A tryptophan on a β-strand, with arginines and aliphatic side chains for neighbors, marks this site on dihydrodipicolinate reductase from Roseobacteraceae. The binder is a three-helix miniprotein of 67 residues. All structures and binding effects here are computed, not measured, and may be mistaken.

Target sequence: MGLGNVFATILIGTYALASAAQADGFAKIDNEERFRSVIQGKSLHYPGIKLRVEETGEIMGRALGRAVTGDWAWQSGYFCRNLKWGPRDIGYNCQEVRVNENKLRFTSDRGAGRSAVLSLR

Starting binder: MSEPERAIRYFFARVLDIPEPLAALIAQAVLEGMRSGTEAGRRLAEAVKGVVKAVREAEAEEAREEQ

Folding the sequences together gives this model.
């Protein structure tokens, strides 16, 4: 009877490696109401860009001399948006959002992609 | 590549989340626009200086955190 491996497998599975929250102080925003509360009345800033994420579902602002326009919706825990820079279509992406005080980290591809940190002001 | 080109690519690739091949094409267009001799080109050049400084500072911060 070779059942010892089955028991070892079961024991290993009982404390699945929970991904600890990032130790850098950025906490995940996992629902739309919290996201809307965080951005209400504020603009997102990075040198060279200023954006507003409007409660209406619109995005507007300017980056490097051209208008930024777009739309957004919160879907299944992600900030999903379309953007244009001037006439150029940047495209659609769903981003994981994390917050630390007045900073937001947006990570593309539902958290698997690249990230940037913008400041709320 | 030059520091301005690298910084502009970082901006579009990271902040606006544009795929690398497109970010590279846009960076070349921005560099060309900066040299146009127009008021808009001069304003763009000034904005790019701010982006260069921000990217330089961000990369320095990332390097310190890795130490």
């Amino acid at each position: 009877m070779g059942l010892g491996n089955v028991f070892a497998t079961i024991l290993i599975g009982t404390y699945a490696l929970a991904s600890a929250a990032q130790a850098d102080g950025f906490a995940k925003i996992d629902n739309e109401e919290r996201f809307r509360s965080v951005i209400q009345g504020k603009s997102l800033h990075y040198p060279g860009i200023k954006l507003r994420v409007e409660e209406t579902g619109e995005i507007m602002g300017r980056a490097l001399g051209r208008a930024v326009t777009g739309d957004w919706a919160w879907q299944s825990g992600y900030f999903c948006r379309n953007l244009k820079w001037g006439p150029r279509d940047i495209g659609y992406n769903c981003q994981e959002v994390r917050v630390n005080e007045n900073k937001l980290r947006f990570t593309s591809d539902r958290g698997a992609g690249r990230s940037a940190v913008l400041s709320l002001r | 590549m030059s520091e301005p080109e690298r910084a502009i690519r970082y901006f579009f690739a990271r902040v606006l989340d544009i795929p690398e091949p497109l970010a590279a094409l846009i960076a070349q267009a921005v560099l060309e626009g900066m040299r146009s001799g127009t008021e808009a080109g001069r304003r763009l050049a000034e904005a790019v200086k701010g982006v260069v400084k921000a990217v330089r500072e961000a990369e320095a911060e990332e390097a310190r955190e890795e130490q």

Every change is made in the binder and compared with the incumbent, the best design so far.

Problem: What does A to D at position 29, in helix 2, do?

Solution: The modelled interaction gets stronger, and the change is kept. Alanine has no lasting target contact, whereas aspartate forms salt bridges with target R66 and R88 and rests against W85. Binder V30 also reaches that tryptophan. Placing a negative charge by the arginines probably explains the gain.

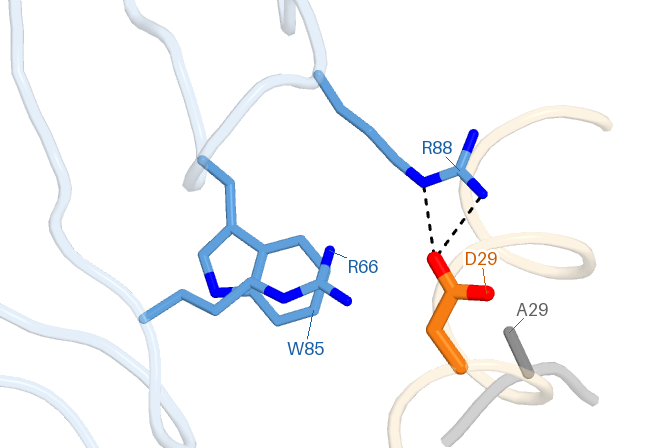
A to D at position 29, with the old side chain gray, the new one orange, and target R66, W85 and R88 blue. Here and below, any dashes link polar atoms that lie close in one sampled model; some don't hold up in repeat predictions, and the text doesn't count them.

Problem: How does R to W at position 14, in helix 1, fare?

Solution: It is disfavored by the calculation, so the incumbent stays. Both side chains lie against target R114. Tryptophan removes a close pairing of positive charges, which might seem helpful, so the contacts leave this result unexplained.

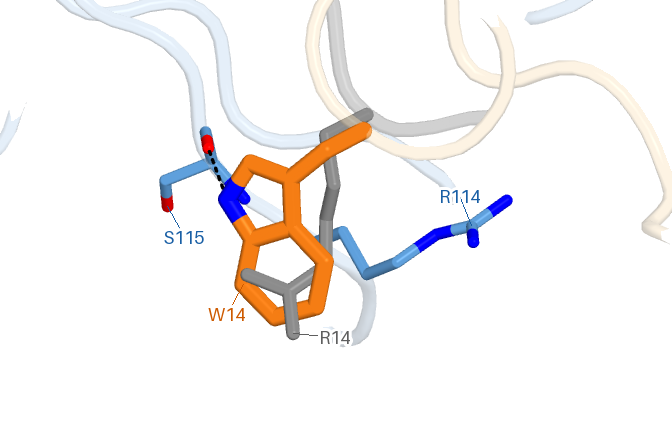
R to W at position 14, beside target R114 and S115.

Problem: What follows from D to Y at position 17, in the loop after helix 1, together with A to L at position 54, in helix 3?

Solution: Predicted affinity is far lower, and both are dropped. In the incumbent, D17 forms a salt bridge with target R81 and hydrogen bonds with N93 and S108, while binder A54 sits against target Y46 and P47. The variant cannot be placed reliably on the target. Either larger side chain might crowd the interface, but neither can be singled out.

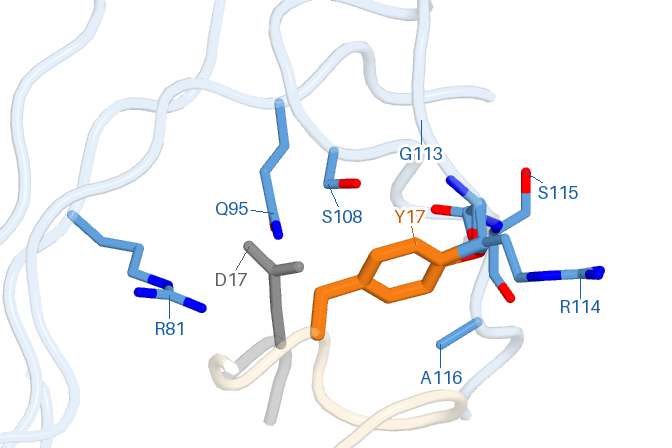
D to Y at position 17, with target residues including R81, S108 and R114.

Problem: What is the effect of E to W at position 20, in helix 2?

Solution: This change is expected to hurt, and E20 remains. Glutamate makes a salt bridge with target R114, while tryptophan finds no stable partner. The binder seems to give up a charge pair for nothing in return.

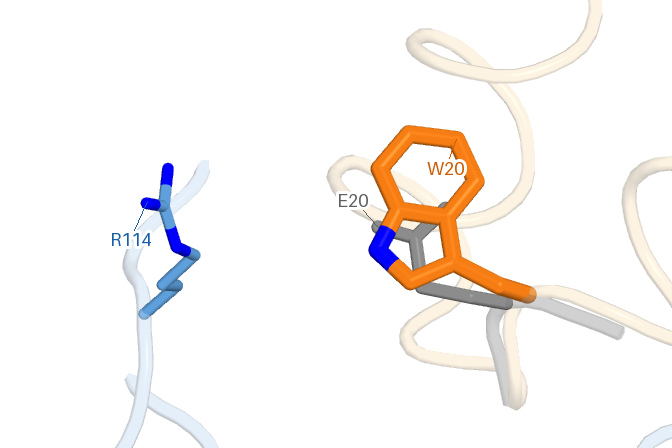
E to W at position 20, with target R114.

Problem: How does I to M at position 26, in helix 2, compare?

Solution: The calculation favors it, and M26 joins the incumbent. Both residues press against target W85 and R88, and binder V30 now also meets target L64. The flexible, unbranched methionine may let the helix settle more comfortably.

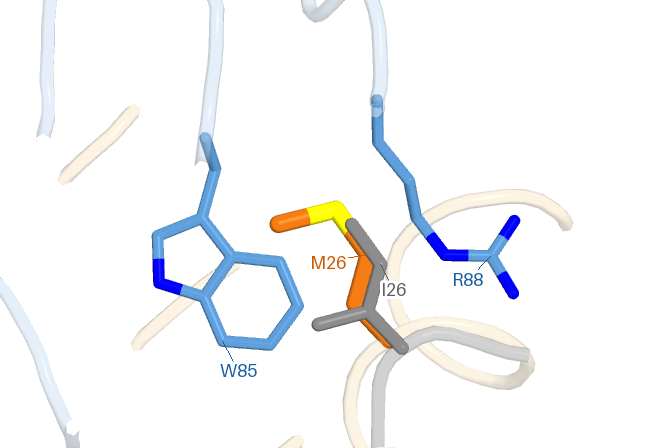
I to M at position 26, beside target W85 and R88.

Problem: What happens with F to L at position 12, in helix 1?

Solution: The modelled interaction gets weaker, so F12 stays. Phenylalanine spans target L64 and W85, but leucine reaches only W85. Nearby, binder L16 and D17 lose hydrogen bonds, though they gain contact with target W85 and R81, respectively. Leucine is probably too small to bridge this hydrophobic patch.

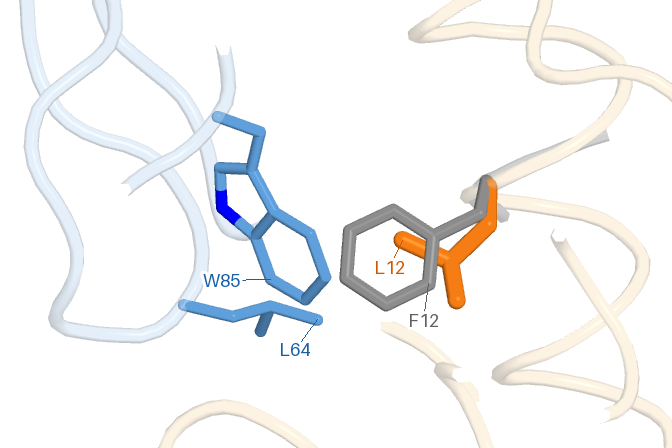
F to L at position 12, with target L64 and W85.

Problem: And F to V at position 11, next door in helix 1?

Solution: It is predicted to be tolerated, with no clear gain, so the incumbent keeps F11. Valine retains target Y46 and I49 but gives up G48, A63 and L64. Binder V15 picks up target I49 and A116, which may compensate.

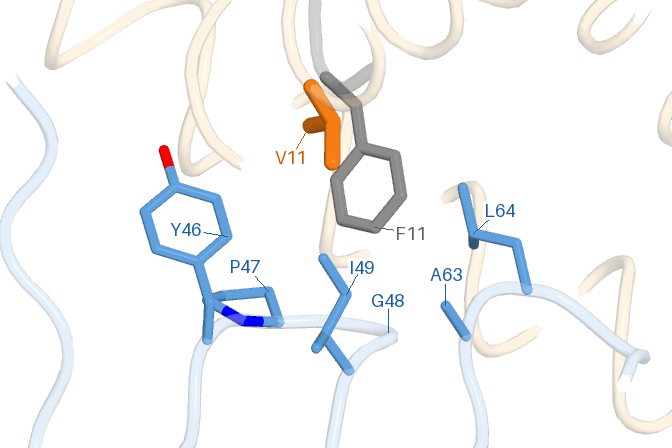
F to V at position 11, with target residues including Y46, I49 and L64.

Problem: What comes of pairing L to W at position 22 with M to Q at position 26, both in helix 2?

Solution: The pair is predicted to be very damaging and is discarded. Tryptophan leans on target R88, which leucine only grazes, and glutamine keeps methionine's partners, target W85 and R88. Binder L16 and D17 also rearrange their contacts. A polar amide may suit the target's indole poorly, or the bulk at position 22 may shift the binder; the trial cannot separate these.

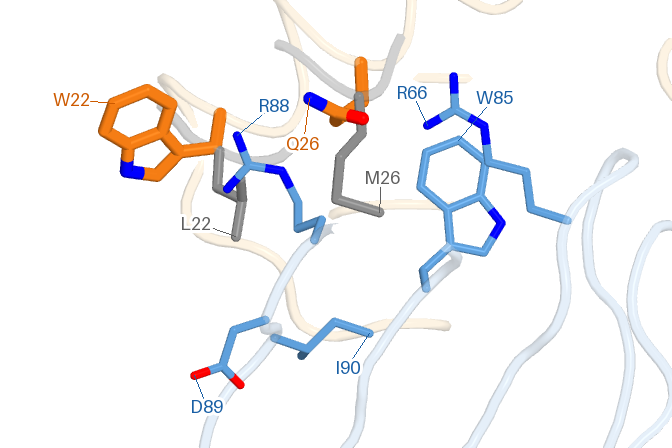
L to W at position 22 and M to Q at position 26, near target W85, R88 and I90.

Problem: What does F to I at position 12 do?

Solution: Predicted affinity is much lower, and the incumbent stands. Like leucine, isoleucine holds target W85 and loses L64. This time binder L16 also slips off target I49. Both variants suggest that the aromatic ring's reach matters, and branching near the helix backbone may add to the cost.

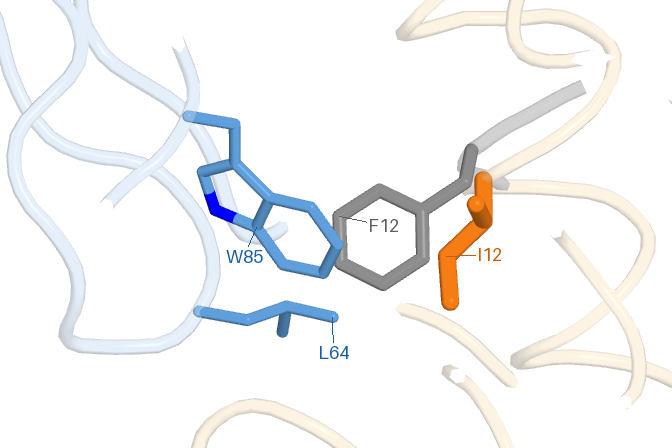
F to I at position 12, with target L64 and W85.

Problem: How does L to Y at position 16, at the end of helix 1, fare?

Solution: The calculation strongly disfavors it, so L16 is retained. Tyrosine keeps leucine's contact with target I49 and its backbone hydrogen bond to R81, and adds target A63, L83 and I90. However, binder F11, M26 and V30 lose target G48, R88 and L64, respectively. The larger ring may wedge itself in at the expense of the surrounding fit.

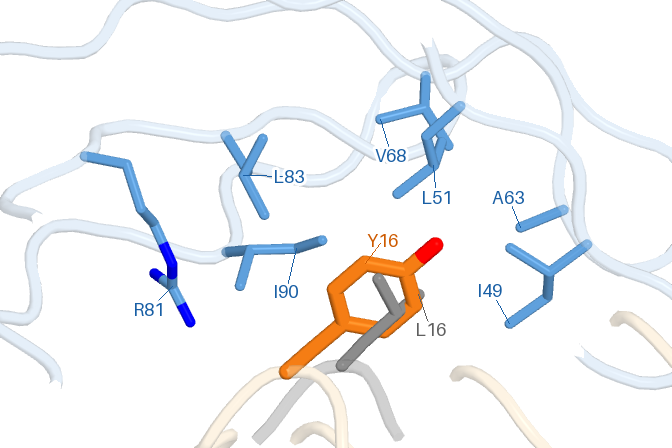
L to Y at position 16, among target I49, A63, R81, L83 and I90.

Problem: What results from D to G at position 17, in the loop, plus A to E at position 47, in helix 3?

Solution: Predicted affinity is higher, and both changes are carried forward. Glycine gives up aspartate's hydrogen bonds to target N93 and S108, bonds to R81 through its backbone, and removes a negative charge near target D109. Binder L22 and M26 now settle onto target I90. Position 47 only brushes the target around L64, before and after. The contacts hint at relief in the loop, but the credit belongs to the pair.

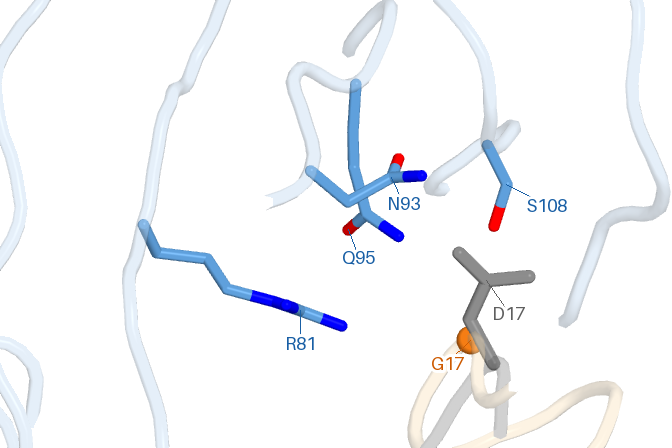
D to G at position 17, with target R81, N93, Q95 and S108.

Problem: What is the effect of Y to F at position 10, in helix 1?

Solution: The modelled interaction is about as strong as before, and Y10 stays. Either ring merely skims target Y46, so the hydroxyl appears unimportant. Binder E20 loses its salt bridge to target R114, which suggests that this bridge alone may not explain the earlier result at position 20.

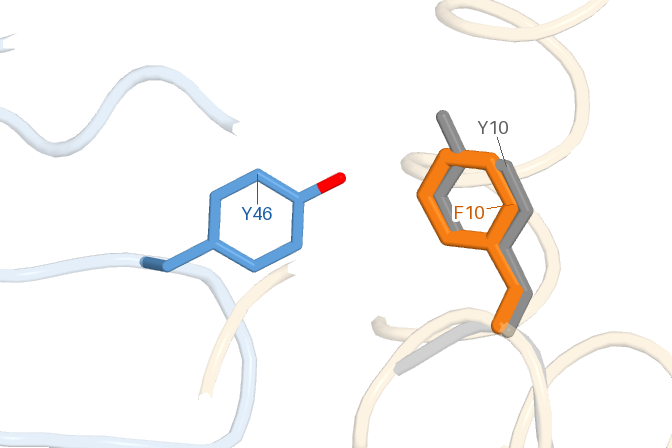
Y to F at position 10, near target Y46.

Problem: How does I to L at position 18, in the loop, compare?

Solution: Predicted affinity is essentially unchanged, leaving I18 in place. Both isomers rest on target I90, which apparently accepts either branching pattern.

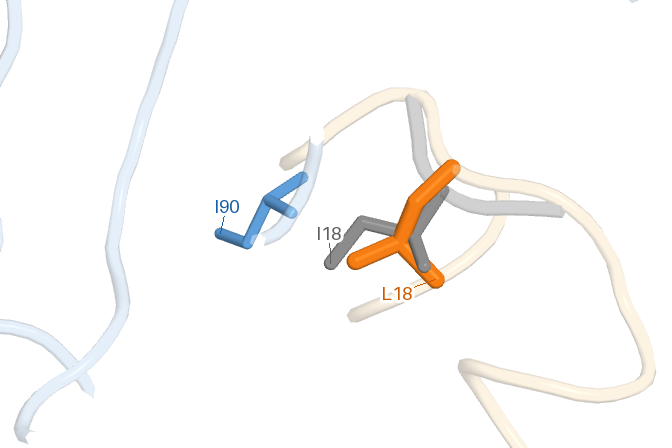
I to L at position 18, beside target I90.

Problem: What happens when I to Y at position 18 accompanies V to I at position 51, in helix 3?

Solution: Together they are expected to hurt badly, and neither is kept. Tyrosine retains target I90, adds W85 and D89, and hydrogen-bonds to the backbone of W85 and R88. At position 51, a glancing approach to target G48 and L64 becomes firm contact. Meanwhile, binder F11, G17 and E20 lose their links to target G48, R81 and R114, respectively. Added bulk at either position may displace the binder.

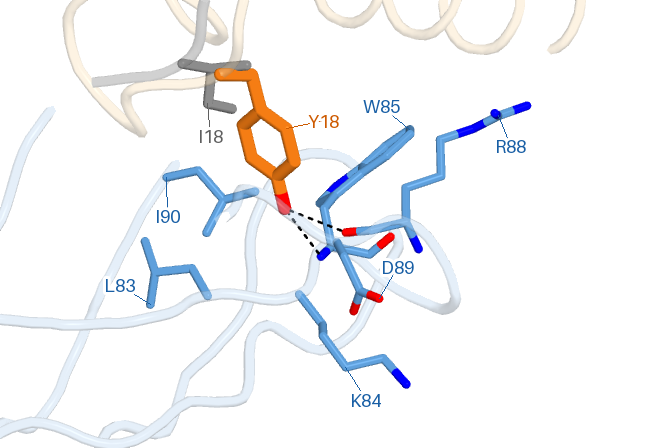
I to Y at position 18, with target W85, R88, D89 and I90.

Problem: What does D to E at position 29, in helix 2, do?

Solution: The calculation has no real preference, so D29 remains. Glutamate preserves the salt bridges to target R66 and R88 and the contact with W85. Charge seems to matter more here than length.

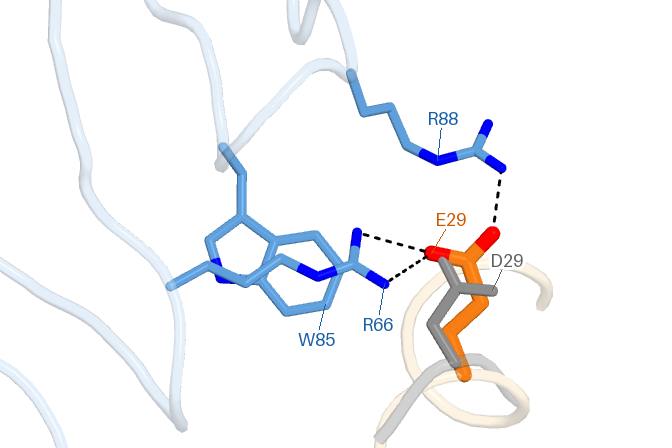
D to E at position 29, with target R66, W85 and R88.

Problem: How does E to F at position 47, in helix 3, fare?

Solution: The modelled interaction weakens, and the incumbent keeps E47. Glutamate makes only fleeting contact with target G48, L64 and G65, as phenylalanine does with G48 and L64. These contacts offer no clear explanation.

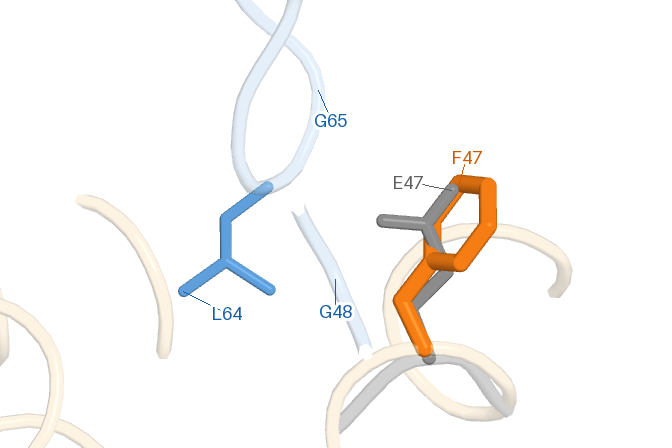
E to F at position 47, near target G48, L64 and G65.

The best design carries M26, D29, G17 and E47. Its predicted binding is far better than the starting binder's, and its interface is modelled with confidence.

Final binder: MSEPERAIRYFFARVLGIPEPLAALMAQDVLEGMRSGTEAGRRLAEEVKGVVKAVREAEAEEAREEQ

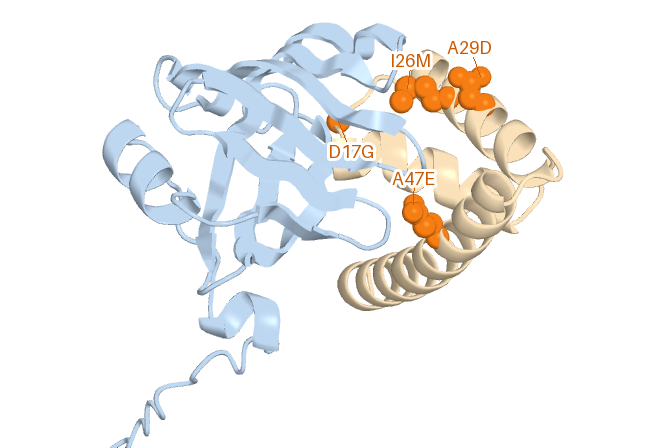
The final complex, with the target pale blue, the binder pale orange, and side chains that differ from the start as orange spheres.

For this target, the predictions favor a hydrophobic center with acidic partners for the arginines around it. Binder position 12 does best with phenylalanine spanning target L64 and W85, position 16 with leucine against target I49, and position 26 with methionine across target W85, R88 and I90. Position 29 takes either acid to pair with target R66 and R88, and glutamate is preferred to tryptophan at position 20, facing target R114. Arginine is likewise preferred at position 14, and binder G17 and E47 are favored as a pair. There is latitude at position 11 (F or V), position 18 (I or L) and position 10 (Y or F).

The predictions argue against aliphatic replacements at position 12 and against introducing large rings around this interface. Every variant that puts an aromatic residue in place of a nonaromatic one, alone or alongside another change, is disfavored, even when it gains contacts.